User: The surface this nanobody covers is a patch of helices, loops and strands on a glutathione S-transferase family protein from Sphingomonadales.

Target: MKLYNSIGPSPRIVRMAAAEKGIALDLVEIDIMGGECRRDPYMAEVNPLGALPALETDAGQIITEVLAIGEYFEELVPSPPLIGTTPEKRAEARMWARRIDLGFATPLTLGFRAAEGRPMFEPRLIVAPEEAAPSLKAMAFWTLDFLNRQCAARDYVAGATPTMGDILLLAFVDFAKAVGMDPIGERAWLAAWHARMSARPSAAA

Starting nanobody: QVQLQESGGGLVQPGGSLRLSCAASGTGSNSPALGWYRQAPGKERELVASILGDTITRYAESVEGRFTISRDNVKNTLYLQMNSLKPEDTAMYYCRDYVSDSWGQGTQVTVSS

A model of the two together, with the target as the first chain:
Amino acid sequence: MKLYNSIGPSPRIVRMAAAEKGIALDLVEIDIMGGECRRDPYMAEVNPLGALPALETDAGQIITEVLAIGEYFEELVPSPPLIGTTPEKRAEARMWARRIDLGFATPLTLGFRAAEGRPMFEPRLIVAPEEAAPSLKAMAFWTLDFLNRQCAARDYVAGATPTMGDILLLAFVDFAKAVGMDPIGERAWLAAWHARMSARPSAAA
Amino acid sequence: QVQLQESGGGLVQPGGSLRLSCAASGTGSNSPALGWYRQAPGKERELVASILGDTITRYAESVEGRFTISRDNVKNTLYLQMNSLKPEDTAMYYCRDYVSDSWGQGTQVTVSS
């Protein structure tokens, strides 16, 4: 199966999930920073939202959204589980992934685009006013504080083993570091968790 | 305006190495998003490598494992270390600042015996 891939945190989430499950991906590189995903043929033939990544299944279906792709991988290769094996465990894993996506990844991304990334994204997307960037980043960092407290007694976000929430969190923590933020700071659990996740072979995917 | 100047190109034998530099100057020259492109005669310009921040990098499949992109924020300089050069790497190499949408003038790399 094929992944329309690029630099950045979101395509990395899919590569990591595939690596954790031993799923082979054929990578098609898209120049996201040069705006290729905002033009044809990509928008016309792959994703009309102009976003990355996109998965093309062996049957030729296009699936987008990293958490939806993660669900598809879980259906194909149930072990090791990244979402959970019972209704309750699946609900919990999805709850944590949603908390991280909405509370951390989204405001972090919006804040970055409104400030450091504004010149690159403003021609392509609607971006928030620059004065909103500190608040959006503060919302993201509050979620890191929340995670640092709530997860203190366990090795991973939802328990003893990683789930999609951990992969999502790692990708966006590394993104924040790369663009000059300090997401780890004095957050002791997050520092230890980051070391554990970064040591996994899939972290290099 | 950001001004970009490439250097470090030249003639090299197959298997050789070169290090390209891209010096940035002017207002806004400390961009988080930079890249290297190349254009061979009769071909379209293609992405070779990109860097976001200091550490997030991606490479074209044709150069993976052979080329390394990096930057020095003190010198405002982007680098491309090119190892194990092949004749098909012969091209004009350009740096790009994605934030200002600026391009350098280019530096020629020629790989032949």

What holds them together?

Expert: The structures here are computed, not measured, as is every verdict on whether binding rises, falls or holds. Numbering runs sequentially along each chain, not by an antibody scheme. The binder's CDR2 lies against target Ile7, Phe175, Ala178 and Val179, and pairs with Glu29. CDR1 and CDR3 reach the target's Met33, Pro119 and Met120, while framework Tyr37 and Leu47 meet target Asp31. Each replacement is made in the template, the best nanobody so far.

User: Is p.Gly53Asp expected to enhance or reduce affinity?

Expert: Expected to reduce it sharply. Gly53 in CDR2 only grazes target Ala178, and the mutant has no reliable docked position. The site may lack room for a side chain, or need glycine's backbone flexibility.

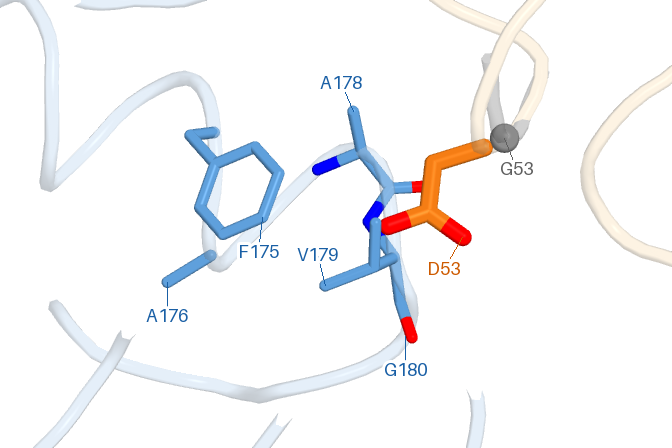
The p.Gly53Asp mutant overlaid on the template's pose near target Ala178 and Val179, with old side chains gray, new ones orange and target residues blue. In every panel, a dashed line is a polar contact in that particular model; the text goes by what most predictions agree on, which may be fewer bonds.

User: What is the net effect of p.Leu52Trp on binding?

Expert: A large predicted loss. Leu52 in CDR2 rests on the target's hydrophobic Phe175 and Val179, whereas tryptophan yields no dependable model of the complex. Its double ring is probably too bulky here.

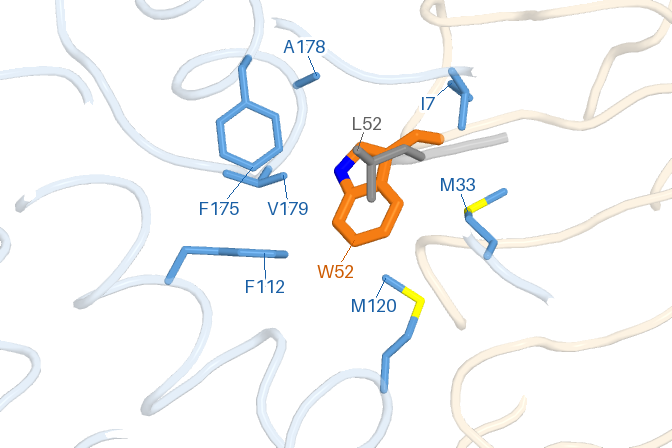
The p.Leu52Trp replacement near target Ile7, Phe175 and Val179.

User: Would p.Asp54Glu hold the target more firmly?

Expert: No, about as firmly, by prediction. Both acidic side chains merely brush target Ala178, so the extra length appears to offer nothing. The template stays.

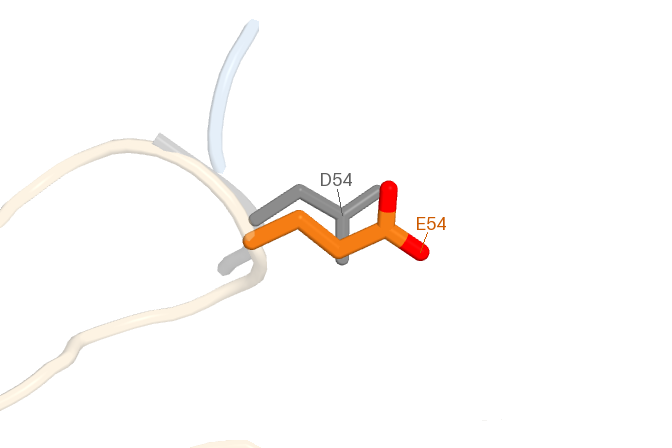
The p.Asp54Glu replacement, with no target residue close enough to draw.

User: What does p.Pro32Phe + p.Thr55Val + p.Asp101Arg do to affinity?

Expert: It raises predicted affinity, and this mutant becomes the template. In CDR1, Pro32 has no lasting contact, but phenylalanine nestles against target Phe112, Glu116, Met120 and Val179, a mostly hydrophobic cluster suited to an aromatic ring. Val55 gives up threonine's faint touch on target Ala178. In CDR3, Arg101 hydrogen-bonds to the backbone of target Pro119, where aspartate makes no steady contact. Binder Leu52 also trades target Val179 for Ile7 and Ala178. Phe32 is a plausible contributor, but no replacement can be credited alone.

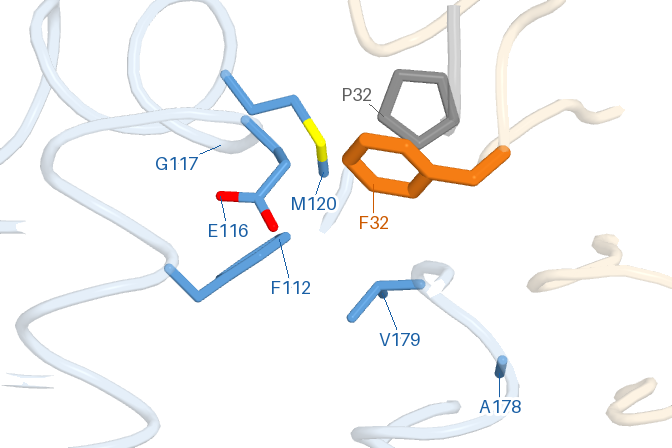
The p.Pro32Phe replacement among target Phe112, Glu116, Met120 and Val179.

User: Is p.Leu34Phe likely to strengthen or weaken binding?

Expert: Expected to do neither. This CDR1 position has no consistent target contact with either side chain, so the template keeps leucine.

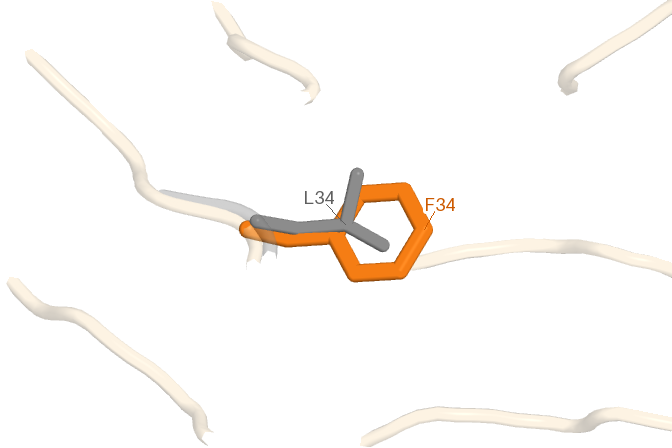
The p.Leu34Phe replacement, with no target residue within drawing range.

User: How does binding change overall with p.Gly53Tyr + p.Arg58Tyr + p.Tyr59Phe?

Expert: It falls steeply in the prediction. In the template, Arg58 touches target Ile7 and forms a salt bridge with Glu29, which binder Tyr59 skims. The mutant cannot be placed with confidence. Losing Gly53 might suffice, given the aspartate result, but these CDR2 replacements cannot be separated.

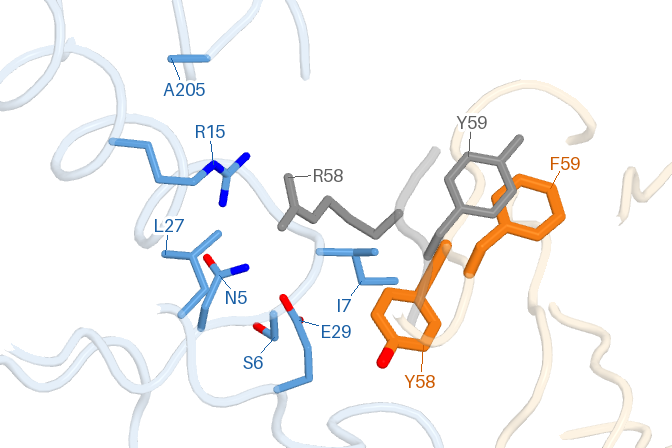
The p.Arg58Tyr + p.Tyr59Phe replacements near target Ile7, Arg15 and Glu29.

User: Would the nanobody grip more tightly with p.Ile56Tyr?

Expert: Yes, it is predicted to, and the template adopts it. Ile56 in CDR2 reaches only target Ile7. Tyrosine keeps that contact, extends to Gly8, Pro9, Arg12, Asp174 and Phe175, and hydrogen-bonds to Arg12 and the backbone of Ala171. The ring seems to fill a recess whose polar groups suit its hydroxyl. Binder Val55 now also meets target Asp174, while Leu52 leaves Ala178.

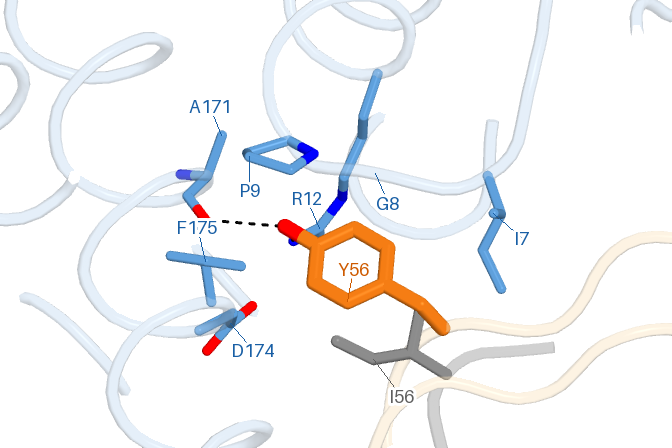
The p.Ile56Tyr replacement among target Ile7, Pro9, Arg12, Ala171, Asp174 and Phe175.

User: Where does p.Phe32Thr + p.Leu52Glu + p.Arg58Lys leave affinity?

Expert: Far lower, as computed, with no trustworthy binding arrangement. Threonine removes the ring from the cluster around target Phe112, glutamate puts a charge where leucine meets target Ile7 and Phe175, and lysine shortens the partner of target Glu29. Lost hydrophobic packing is a reasonable explanation, though each replacement's share is unknown.

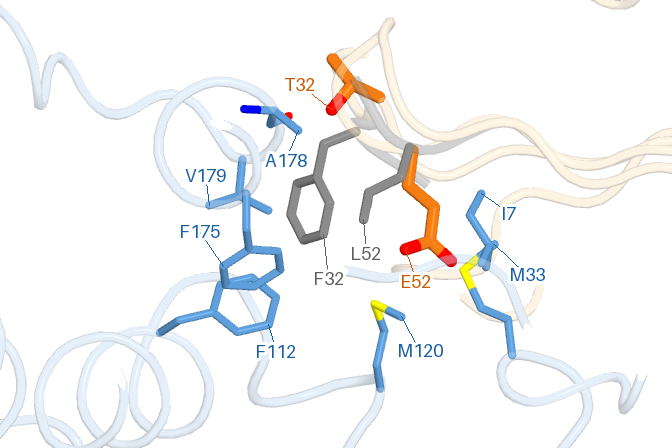
The p.Leu52Glu + p.Phe32Thr replacements overlaid on the template's pose near target Ile7, Phe112, Met120 and Phe175.

User: Should p.Tyr56Arg enhance or reduce affinity?

Expert: A large reduction is expected. Tyrosine's packing and hydrogen bonds vanish, and arginine brings a positive charge close to target Arg12, which probably repels it. Binder Val55 also loses target Asp174.

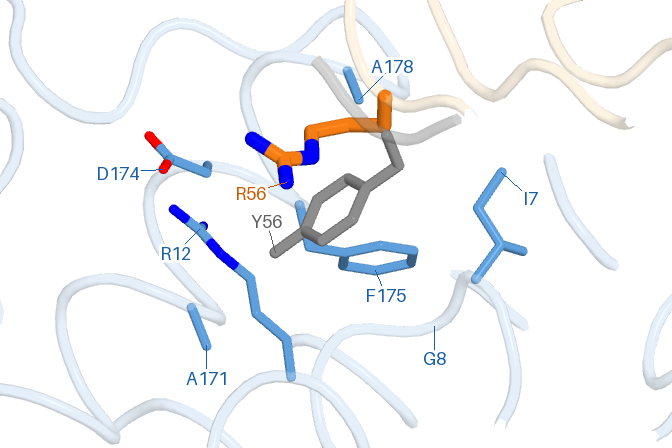
The p.Tyr56Arg replacement near target Arg12, Asp174 and Phe175.

User: What is the net result of p.Gly53Glu?

Expert: A heavy loss of predicted binding. Glycine's light touch on target Ala178 gives way to an uncertain placement of the whole nanobody. A longer acid does not rescue the position.

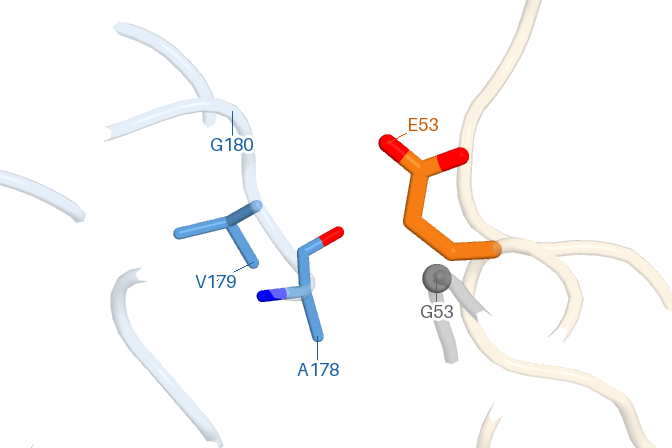
The p.Gly53Glu replacement beside target Ala178, Val179 and Gly180.

User: Would p.Phe32Arg + p.Tyr56Glu + p.Tyr98Val give a firmer hold?

Expert: No, a much weaker one in the model, and the binder shifts. Arg32 hardly reaches target Ala178, abandoning phenylalanine's cluster. Glu56 keeps target Ile7, hydrogen-bonds to the Gly8 backbone and forms a salt bridge with Arg15, but loses tyrosine's other contacts. Val98 in CDR3 keeps target Met120 and loses Met33. The new polar contacts apparently cannot make up for the missing aromatic rings.

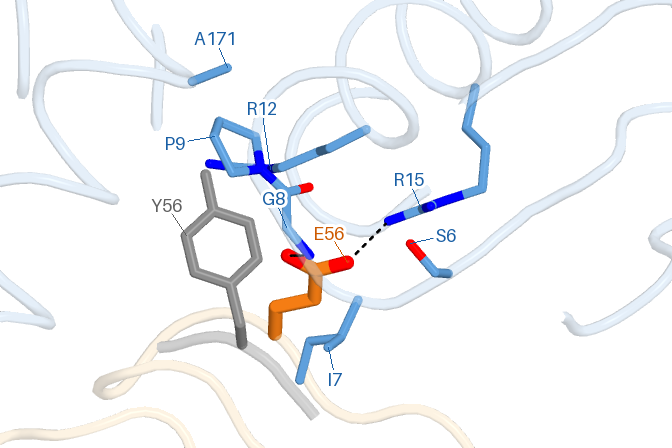
The p.Tyr56Glu replacement near target Ile7, Gly8, Arg12 and Arg15.

User: What does p.Arg58Ser do to affinity?

Expert: It increases the computed affinity, making this mutant the template. Arginine forms a salt bridge with target Glu29 but sits near the target's positive Arg15. Serine keeps the Ile7 contact and hydrogen-bonds to Glu29 without carrying a charge. Relief from repulsion may outweigh losing the salt bridge and the touch on target Ser6. Binder Ala33 also leaves target Met33.

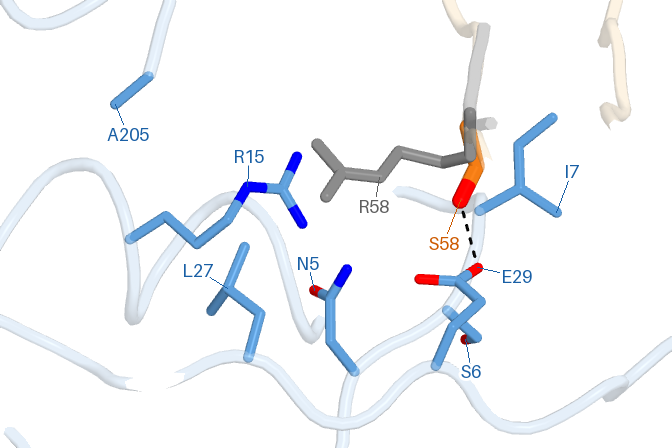
The p.Arg58Ser replacement near target Ile7, Arg15 and Glu29.

User: Is p.Gly53Phe expected to help or hinder binding?

Expert: Expected to hinder it greatly. Where glycine grazes target Ala178, phenylalanine leaves no convincing complex. Since acidic and hydrophobic side chains both fare badly, crowding or backbone shape is a likelier cause than charge.

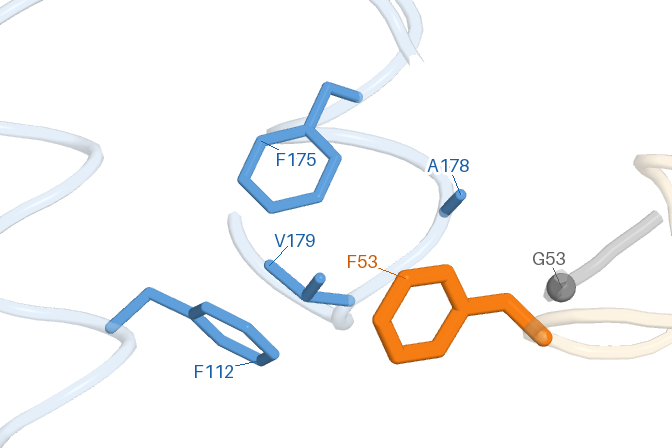
The p.Gly53Phe replacement near target Phe175, Ala178 and Val179.

User: On balance, what comes of p.Leu52Val + p.Val99Thr + p.Arg101Lys?

Expert: A large predicted drop in binding, with the docking unresolved. Valine shortens the reach toward target Ile7 and Phe175, and threonine adds polarity where Val99 rests on target Pro119 and Met120. Arg101 by now only skims target Pro119 and Pro123. These modest replacements may jointly loosen the hydrophobic fit, but the contacts single none out.

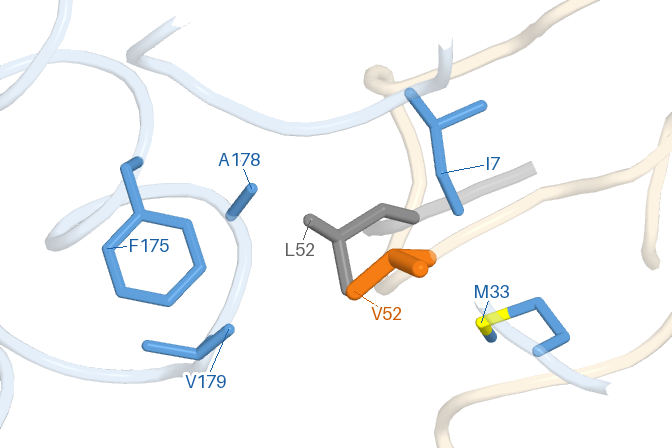
The p.Leu52Val replacement near target Ile7, Phe175 and Val179.

User: Would p.Ser50Val + p.Val55His + p.Thr57Trp attach more firmly?

Expert: No, less firmly, according to the prediction, so the template stands. In CDR2, Val50 meets target Ile7 as serine does, and Trp57 brushes it as threonine does. His55 keeps target Asp174 and adds Lys177 and Ala178. Binder Leu52 and Arg101 also regain contacts, so the contacts do not explain the decline.

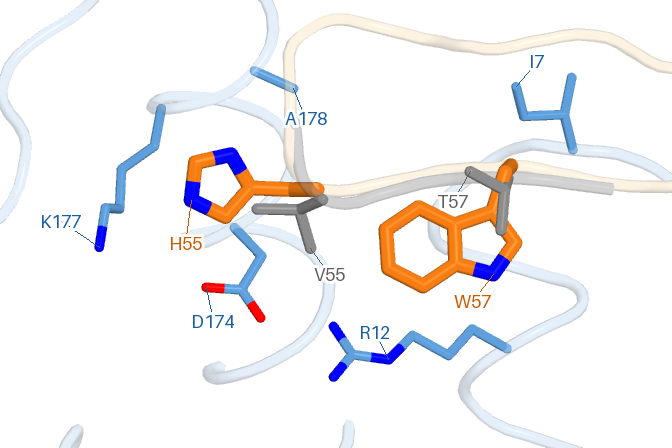
The p.Val55His + p.Thr57Trp replacements near target Ile7, Asp174, Lys177 and Ala178.

User: Which nanobody comes out best?

Expert: The one carrying p.Pro32Phe + p.Thr55Val + p.Ile56Tyr + p.Arg58Ser + p.Asp101Arg. It has a confidently modelled interface and is predicted to bind far better than the starting nanobody.

Its sequence: QVQLQESGGGLVQPGGSLRLSCAASGTGSNSFALGWYRQAPGKERELVASILGDVYTSYAESVEGRFTISRDNVKNTLYLQMNSLKPEDTAMYYCRDYVSRSWGQGTQVTVSS

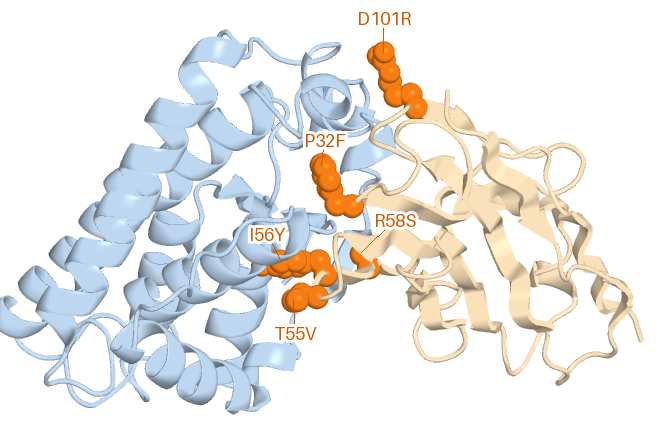
The whole final complex, with the target pale blue, the binder pale orange and side chains that differ from the start as orange spheres.

User: What does this target want from a binder?

Expert: The predictions favor tyrosine at binder position 56, packing between target Ile7 and Phe175 and hydrogen-bonding to Arg12 and Ala171. They favor small, neutral serine at 58, facing target Glu29, and a medium-sized hydrophobic leucine at 52. With less direct evidence, they support phenylalanine at 32 against target Phe112 and Val179, and Tyr98 and Val99 against target Met120. Framework Tyr37 and Leu47 cover target Asp31.

They disfavor replacing Gly53, putting tryptophan at 52, stripping away the aromatic rings, and placing positive charge near target Arg12 or Arg15.